Editing a nanobody against an Aureimonas DUF982 protein

The target, a DUF982 domain-containing protein from an unclassified Aureimonas, or possibly one domain of it: MPLHQFEEPLVIYTSLGFTREIGTVLQAIDVLLNWPSRRHVADYYAALDACGSALRGEASVAGAREAFRLFAEHTGILALEHFRTGAALAEGRPGDRA

The starting nanobody: QVQLVESGGGLVQAGGSLRLSCAASGNGYIILGMGWYRQTPGSQRELVATIKNFRGSRAGNTNYVDSVKGRFTISGDNAKNTVYLQMSSLKPEDTAVYYCNLEGYDLETETVKHYWGQGTQVTVSS

Co-folded model of the target and the binder:
């Protein structure tokens, strides 16, 4: 079992238009460490700090997940809401379909 | 494996400046933080400055021992995996061997470890 596993994975969009599942603190850190320096904003630093603290055993994995989720949401790469809400452009509520 | 390469020590007059560098190399670990410690004969190794979350140095957490605040600045260059210690207004009491420290998450053992450089001498003449 991977250490520092998220309770539920997050899905993000990559620069190539594919998705990537982020299920551990280490995977989240990999995304952050490869993030362009010109786009380092407050959410980036909060996510990096929370992930590092989780690896040190000083903070929770759940907290690291939430900080990374906020980073992904605010930078526009989060796909989790797309999966969970049925927000795909071609789909709506069951009664709304043609 | 981790290697730490320190440079920038030497002899300087009181009031002078030095810049220490420490470059980390190798793979199989994630850098969680880096820092500088110093030791004089007959004393324990003392923290001088640390920087946590190395790649976030502009907004990262830095910590300094009180005796160097306002005179020393720690910074990082994430593209080079390098930490710097800019030392200004140097005093004879800053004379010591300065050691680079890397706090790393070892991917093989899945534990936090600390790695040390061999040290570089800084001598401040009165």
């Amino acid at each position: 079992m991977p250490l520092h596993q998220f309770e539920e994975p997050l899905v993000i969009y990559t620069s190539l238009g594919f998705t990537r599942e982020i299920g551990t603190v280490l995977q989240a850190i990999d995304v952050l460490l490869n993030w362009p320096s010109r786009r380092h904003v407050a959410d980036y630093y909060a996510a990096l700090d929370a992930c590092g603290s989780a690896l040190r055993g000083e903070a929770s994995v759940a907290g690291a997940r939430e900080a990374f989720r906020l980073f992904a949401e605010h930078t526009g790469i989060l796909a989790l809401e797309h999966f969970r809400t049925g927000a795909a452009l071609a789909e709506g509520r069951p009664g709304d379909r043609a | 494996q981790v290697q730490l390469v320190e440079s920038g020590g030497g002899l300087v007059q009181a009031g002078g400046s030095l810049r220490l560098s420490c470059a980390a190399s190798g793979n199989g670990y994630i850098i969680l933080g880096m820092g500088w410690y110093r030791q004089t004969p007959g004393s324990q190794r003392e923290l001088v400055a640390t920087i946590k979350n190395f790649r976030g140095s502009r907004a990262g957490n830095t910590n300094y021992v009180d005796s160097v605040k306002g005179r020393f600045t720690i910074s990082g260059d994430n593209a080079k995996n390098t930490v710097y210690l800019q030392m200004s207004s140097l005093k004879p009491e800053d004379t010591a061997v300065y050691y680079c420290n890397l706090e790393g998450y070892d991917l093989e053992t899945e534990t936090v470890k600390h790695y040390w450089g061999q040290g570089t001498q800084v001598t401040v003449s009165s």

The site is mostly helical. It offers the target's nonpolar Leu26, Ile29, Leu33, Leu48, Cys51 and Leu55, along with Gly52, aromatic Tyr44 and Tyr45, and charged Asp49 and Arg56. Target loops add Leu3, His4, His40 and Glu58.

All structures and effects on binding described here are calculated, and none is measured. Edits are always in the binder, whose residues are numbered sequentially rather than by an antibody scheme. Each mutant is made from the best design so far and compared with it.

The first mutant changes Leu32 to Ile, Lys52 to Asp and Ala59 to Met. Leu32, in CDR1, rests on target Leu55 and Arg56 and makes a backbone hydrogen bond to that arginine. In CDR2, Lys52 also lies against target Arg56, while Ala59 has no lasting partner. Predicted affinity decreases sharply. The model finds no reliable pose, so contacts cannot explain the loss, although an acid near an arginine might seem attractive.

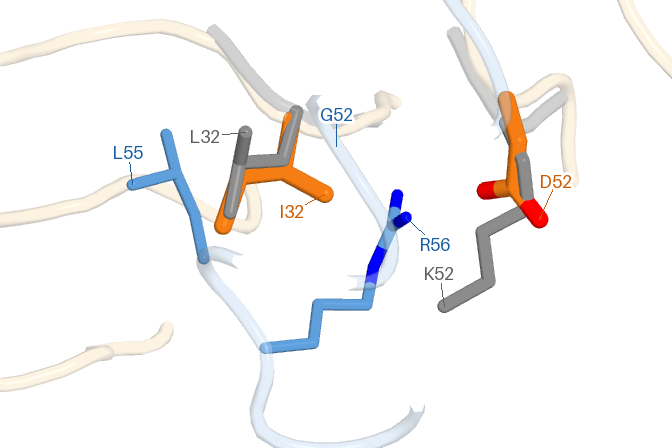
Leu32 to Ile and Lys52 to Asp, overlaid on the earlier pose near target Leu55 and Arg56, with old side chains gray, new ones orange and target residues blue. These views use one predicted model apiece and draw its polar contacts as dashes; some don't hold up in repeat predictions, and the text doesn't count them.

Next come Ile30 to Leu, Leu32 to Trp and Arg55 to Leu. Ile30 touches target Ile29, Leu32 sits on target Leu55 and Arg56, and Arg55 lies on target Leu33 and hydrogen bonds to its backbone. The calculation strongly disfavors this mutant. Its placement is uncertain, though tryptophan may be too bulky for position 32.

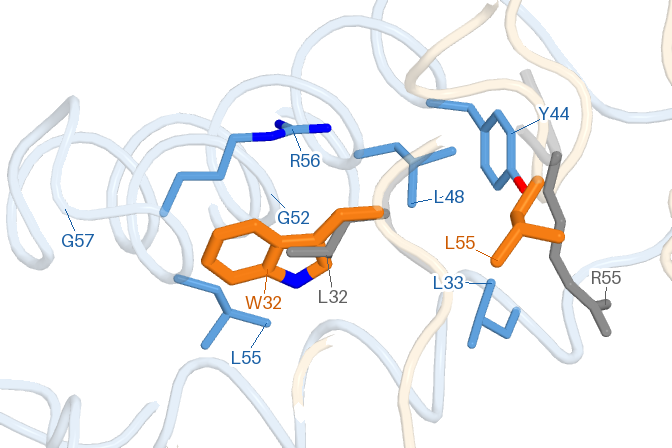
Arg55 to Leu and Leu32 to Trp, overlaid on the earlier pose near target Leu33, Leu55 and Arg56.

Another mutant combines Arg55 to Gly with the CDR3 edits Lys113 to Tyr and His114 to Asn. Of the old residues, only Arg55 has a steady partner, target Leu33. Predicted binding is reduced. Gly55 merely grazes target His40, and the other two still make no lasting contact, so the missing side chain at 55 is a plausible cause.

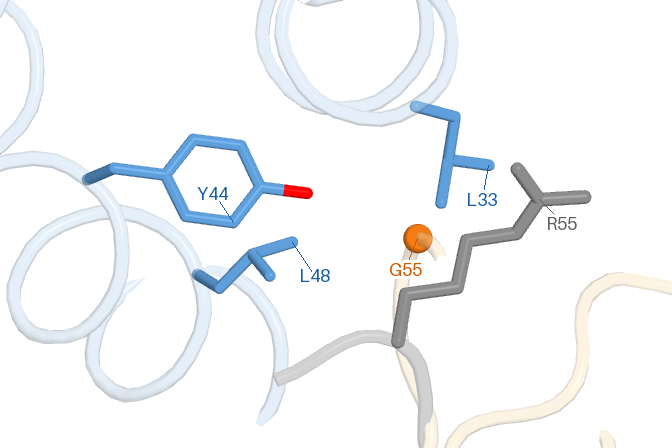
Arg55 to Gly, with target Leu33, Tyr44 and Leu48.

Now take Gly33 to Pro, Ala59 to Leu and Leu107 to Phe. Gly33 brushes target Arg56, Ala59 has no steady contact, and Leu107 in CDR3 meets target Leu26. By the model, this mutant is much less likely to bind. No dependable pose emerges; proline could strain the backbone, or the ring could fit poorly at 107.

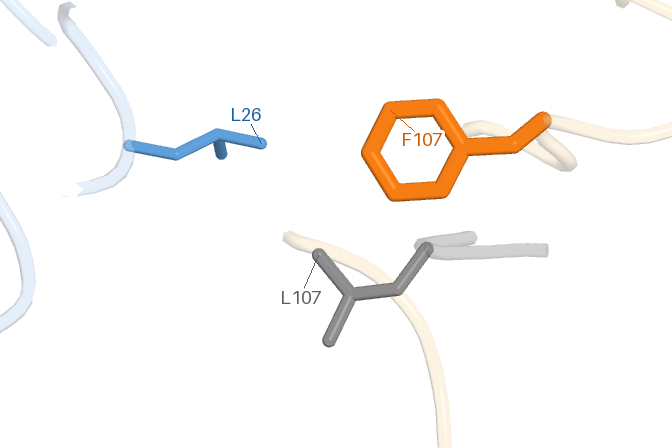
Leu107 to Phe, overlaid on the earlier pose beside target Leu26.

The next edits are Lys52 to Arg and Phe54 to Met. Lys52 lies against target Arg56 despite their like charges, and Phe54 has no steady partner. Predicted affinity increases, and both edits are carried forward. Arg52 stays against target Arg56 and adds a salt bridge to target Glu58, while Met54 makes no lasting contact and binder Asn53 stops packing against target Asp49. Arginine's broad charged tip may reach the acid better than lysine does, although the two edits are not separated.

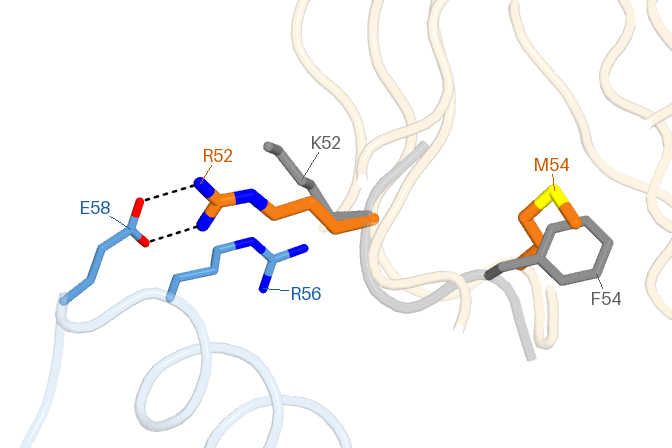
Lys52 to Arg and Phe54 to Met, with target Arg56 and Glu58.

Further along CDR2, a mutant changes Arg55 to Met, Gly56 to Ile and Arg58 to Tyr. Arg55 now touches target Leu33 and Leu48 and keeps its hydrogen bond, Gly56 has no steady contact, and Arg58 lies on target Tyr45 with a salt bridge to target Asp49. Predicted binding is improved, making this the best design so far, with all three edits kept.

Met55 settles on target Tyr44 and Leu48, Tyr58 on target Tyr45, and Ile56 has no lasting partner. The unedited Met54 now reaches target Ile29, Leu48 and Cys51. The polar links from 55 and 58 are gone, and binder Asn53 loses its hydrogen bond to target Asp49 and its packing on target Leu48. Burying nonpolar surface probably outweighs these losses, since exposed polar links must compete with water.

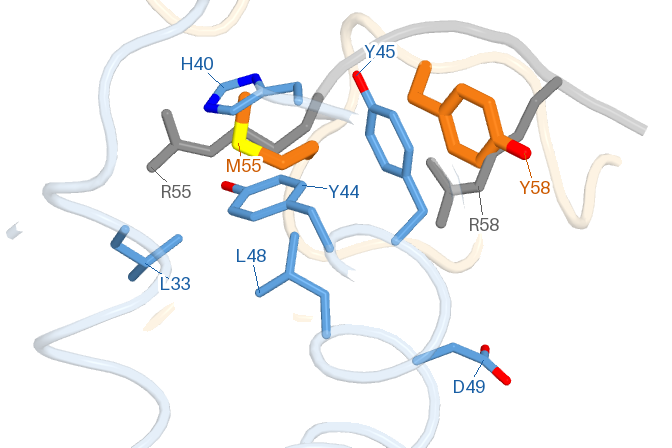
Arg55 to Met and Arg58 to Tyr, with target Leu33, Tyr44, Tyr45, Leu48 and Asp49.

Arg52 to Lys, Met54 to Phe and Tyr58 to Arg restore three starting residues. Arg52 bridges to target Glu58, Met54 covers target Ile29, Leu48 and Cys51, and Tyr58 meets target Tyr45. The calculation disfavors the combination. Phe54 packs on target Ile29, Leu33, Leu48 and Gly52, and Arg58 regains its salt bridge to target Asp49. However, Lys52 misses target Glu58 and Met55 leaves target Tyr44, which may cost more than is recovered.

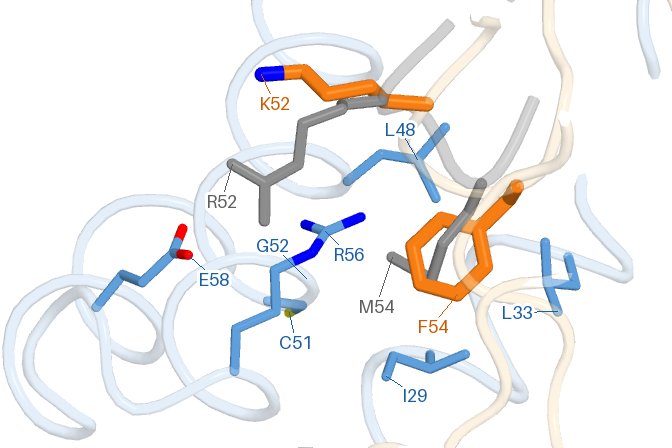
Met54 to Phe and Arg52 to Lys, with target Ile29, Leu48, Cys51, Arg56 and Glu58.

Consider Asn53 to His with Leu107 to Trp. Asn53 only skims target Asp49 and Arg56, while Leu107 rests on target Leu26. Predicted binding is greatly reduced. His53 hydrogen bonds to both charged residues and Trp107 keeps the leucine contact, but Met54 trades target Cys51 for Leu33, and Met55 loses target Tyr44. The new hydrogen bonds may come at the expense of the methionines' fit.

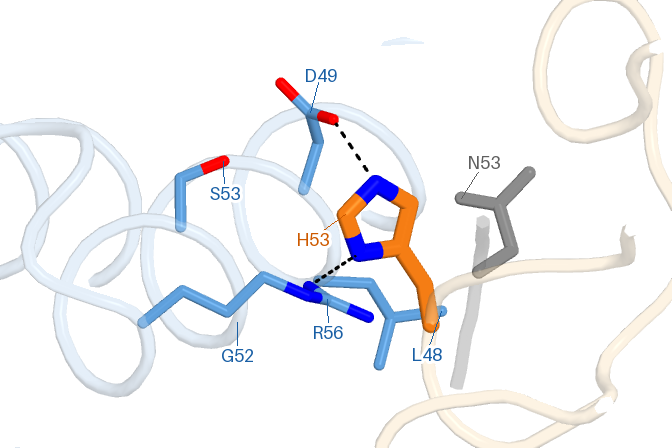
Asn53 to His, with target Leu48, Asp49 and Arg56.

At the same positions, Asn53 to Asp and Leu107 to Pro replace the light touch on target Asp49 and Arg56 and the packing on target Leu26. Predicted affinity decreases. Asp53 presses on target Leu48 and Asp49, putting two negative charges together, and Pro107 hardly reaches the leucine. The methionines again lose target Cys51 and Tyr44. Repulsion and poorer packing could both contribute.

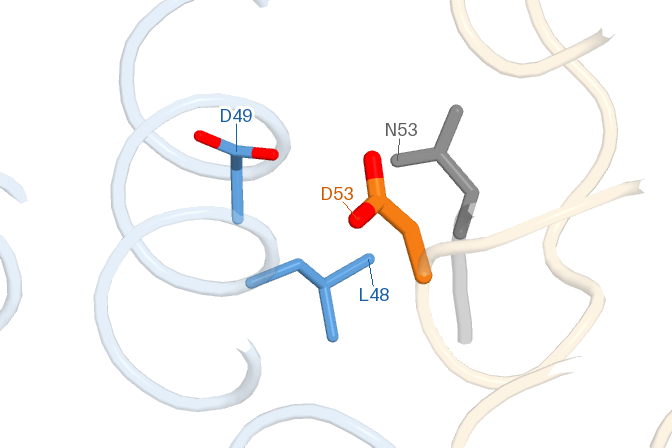
Asn53 to Asp, with target Leu48 and Asp49.

The following mutant carries Ile30 to Val, Tyr58 to Val and Leu107 to Trp. Ile30 now just brushes target Leu26 and Ile29, Tyr58 lies on target Tyr45, and Leu107 on target Leu26. The model rates it much less likely to bind. Val30 still grazes target Leu26 and the other two keep their partners, while the methionines lose target Cys51 and Tyr44. Both Trp107 mutants fare badly, hinting that a large ring is unwelcome there, though neither isolates it.

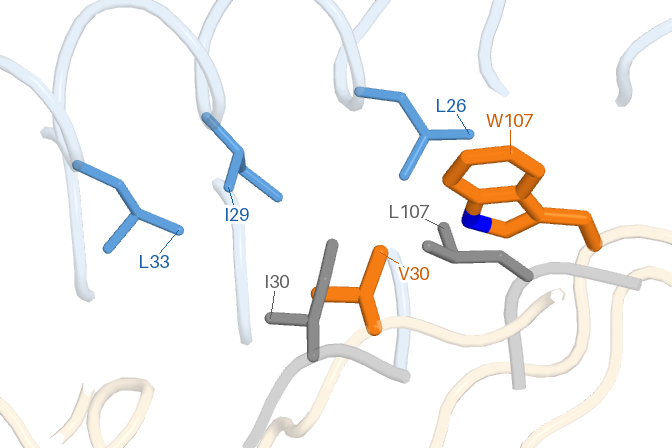
Ile30 to Val and Leu107 to Trp, with target Leu26, Ile29 and Leu33.

Arg52 to Pro and Met54 to Phe alter the residues that contact target Arg56 and Glu58, and target Ile29, Leu48 and Cys51, respectively. Predicted affinity drops steeply. Pro52 makes a backbone hydrogen bond to target Arg56 but has no salt bridge, Phe54 has no steady contact, and Met55 leaves target Tyr44. Proline may reshape the loop, as binder Ile56 now lands on target Tyr45 and Leu48.

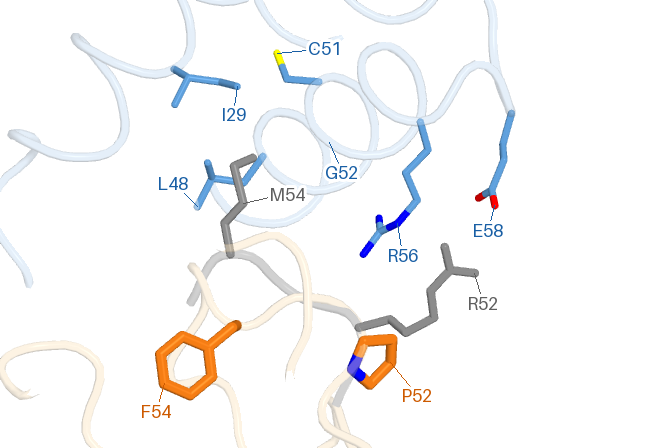
Met54 to Phe and Arg52 to Pro, with target Ile29, Leu48, Cys51, Arg56 and Glu58.

Tyr58 to Leu is paired with Val112 to Phe. Tyr58 rests on target Tyr45, and Val112 in CDR3 lightly touches target Leu55 and Arg56. This pair is strongly disfavored by the calculation. With no trustworthy pose, crowding at 112 and loss of the ring at 58 remain guesses.

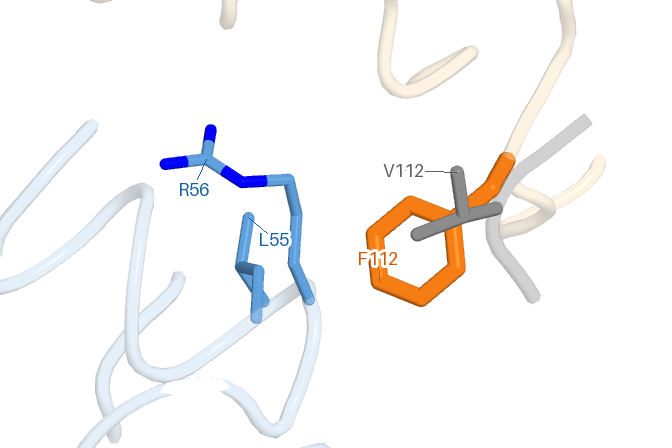
Val112 to Phe, with target Leu55 and Arg56.

Next are Met54 to Phe, Met55 to Pro and Tyr58 to Arg. Together the old residues cover target Ile29, Tyr44, Tyr45, Leu48 and Cys51. Predicted binding is reduced. Phe54 only grazes target Leu33 and Pro55 has no lasting contact. Arg58 and Asn53 recover their polar links to target Asp49, but these apparently cannot replace the nonpolar packing.

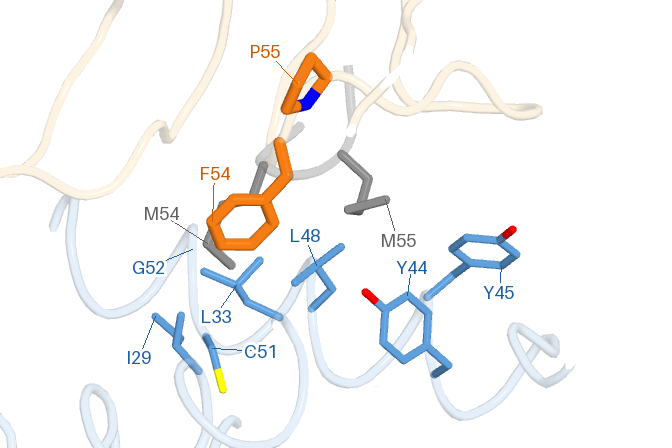
Met54 to Phe and Met55 to Pro, with target Ile29, Leu33, Tyr44, Leu48 and Cys51.

Arg52 to Ser comes with Met54 to Phe, changing the partner of target Arg56 and Glu58 and that of target Ile29, Leu48 and Cys51. This mutant is less likely to bind, by the model. Phe54 packs on target Ile29, Leu33, Leu48 and Gly52, and Asn53 and Tyr58 hydrogen bond to target Asp49. Yet short Ser52 makes no salt bridge and Met55 loses target Tyr44, both plausible costs. Every return to Phe54 has other edits alongside, so its own effect is unresolved.

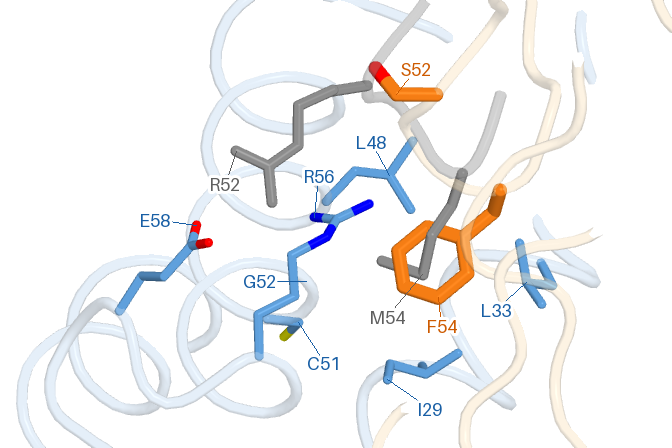
Met54 to Phe and Arg52 to Ser, with target Ile29, Leu33, Leu48, Arg56 and Glu58.

Another mutant joins Gly33 to Asp with Tyr58 to Leu. Gly33 sits at the edge of target Arg56, and Tyr58 against target Tyr45. Predicted affinity decreases greatly. Asp33 forms a salt bridge with that arginine and Leu58 keeps the tyrosine contact, but Met54 loses target Ile29, Leu48 and Cys51. A side chain added at 33 may shift the binder off this nonpolar patch.

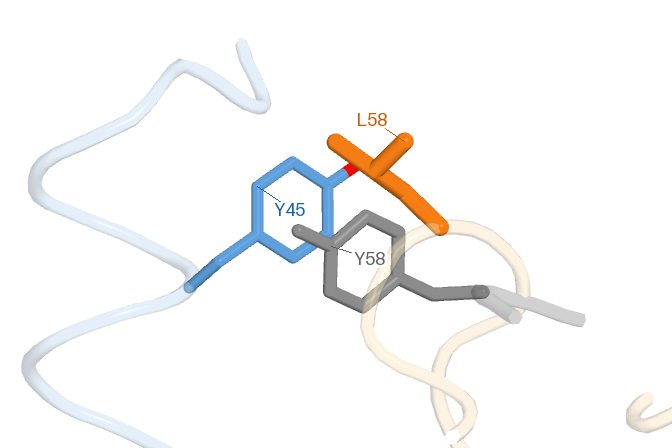
Tyr58 to Leu, with target Tyr45.

Now Tyr58 to Asn, Tyr105 to Ser and Glu110 to Gln are made together. Tyr58 meets target Tyr45; in CDR3, Tyr105 spans target His4, Leu26 and Leu55, and Glu110 touches target Leu3. The calculation weighs heavily against this mutant. No reliable pose is found, but exchanging two rings for small polar groups probably removes much packing surface.

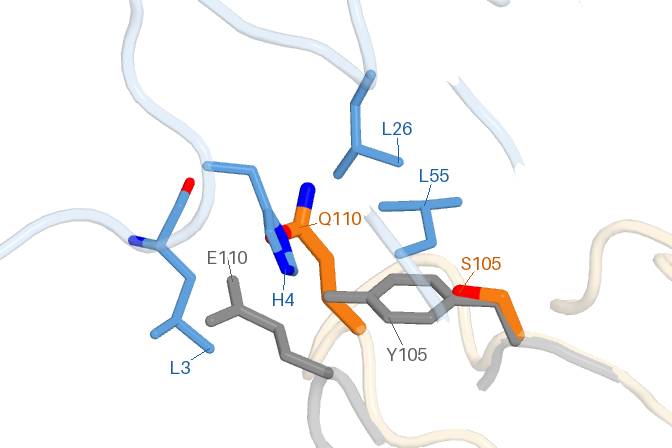
Tyr105 to Ser and Glu110 to Gln, overlaid on the earlier pose near target Leu3, His4, Leu26 and Leu55.

In CDR1, take Ile30 to Thr and Leu32 to Ile. Ile30 skims target Leu26 and Ile29, while Leu32 lies on target Arg56 and hydrogen bonds to it through the backbone. Predicted binding is sharply reduced. Thr30 packs on target Leu26, Ile32 keeps both interactions, and Asn53 gains hydrogen bonds to target Asp49 and Arg56. The edited residues' contacts do not explain the drop, though the methionines again lose target Cys51 and Tyr44.

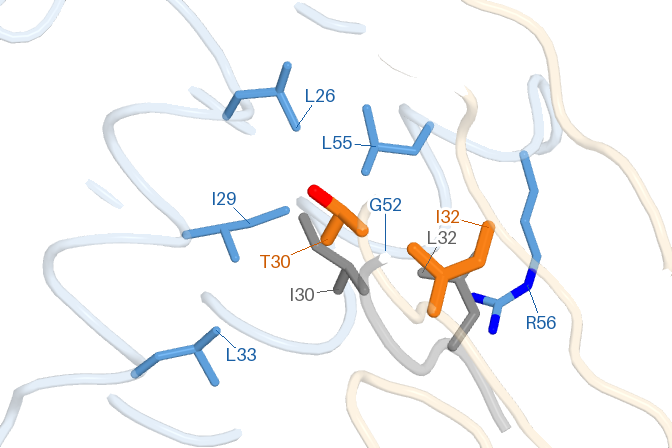
Leu32 to Ile and Ile30 to Thr, with target Leu26, Ile29, Leu55 and Arg56.

Ile30 to Gln and Tyr105 to Glu change a residue that brushes target Leu26 and Ile29 and one that lies across target His4, Leu26 and Leu55. By the model, binding becomes far less likely. The pose is unresolved, but polar and charged groups probably suit these leucines poorly.

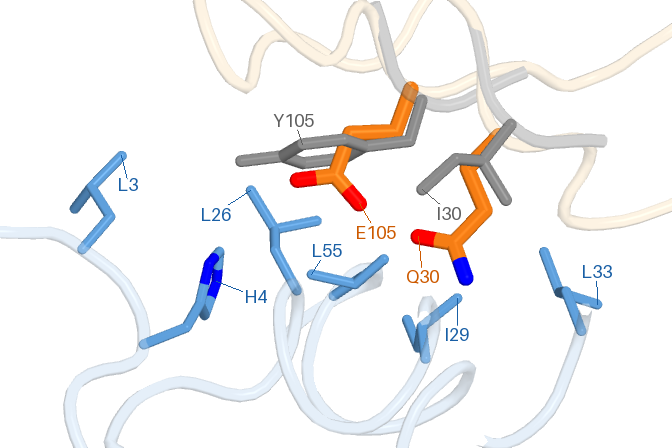
Tyr105 to Glu and Ile30 to Gln, overlaid on the earlier pose near target His4, Leu26, Ile29 and Leu55.

The best design overall comes from the sixth mutant and carries Lys52 to Arg, Phe54 to Met, Arg55 to Met, Gly56 to Ile and Arg58 to Tyr, all in CDR2. It is strongly favored over the start by the calculation, and its modelled interface is moderately confident.

Its sequence is: QVQLVESGGGLVQAGGSLRLSCAASGNGYIILGMGWYRQTPGSQRELVATIRNMMISYAGNTNYVDSVKGRFTISGDNAKNTVYLQMSSLKPEDTAVYYCNLEGYDLETETVKHYWGQGTQVTVSS

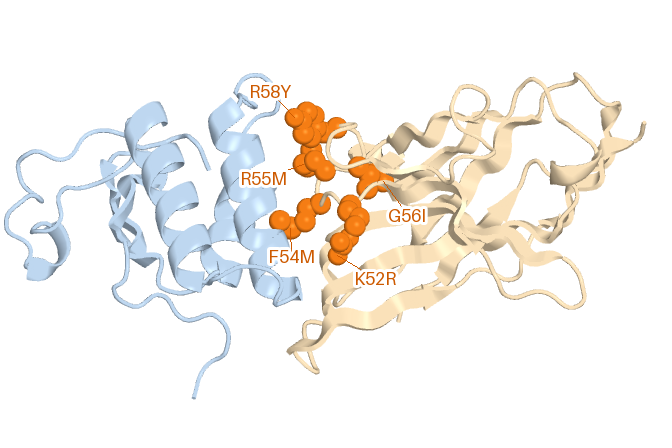
The whole final complex, with the target pale blue, the binder pale orange and side chains that differ from the start as orange spheres.

For this target, the predictions favor flexible nonpolar side chains in CDR2: Met54 on target Ile29, Leu48 and Cys51, and Met55 on target Tyr44 and Leu48, with aromatic Tyr58 against target Tyr45. Target Arg56 is met by binder Leu32, a salt bridge from Glu103, and Arg52, whose long basic side chain also reaches target Glu58. In CDR3, they favor keeping the Tyr105 ring over target His4, Leu26 and Leu55, a medium aliphatic residue at 107 on target Leu26, and Glu110 beside target Leu3.

Because every edit was tested in company, the warnings are tentative. The predictions disfavor replacing binder Ile30, Leu32 or Gly33, putting large rings at 107 or 112, placing an acid beside target Asp49, and introducing proline into the contact loops. They also repeatedly disfavor mutants that gain a hydrogen bond or salt bridge while the methionines lose their packing.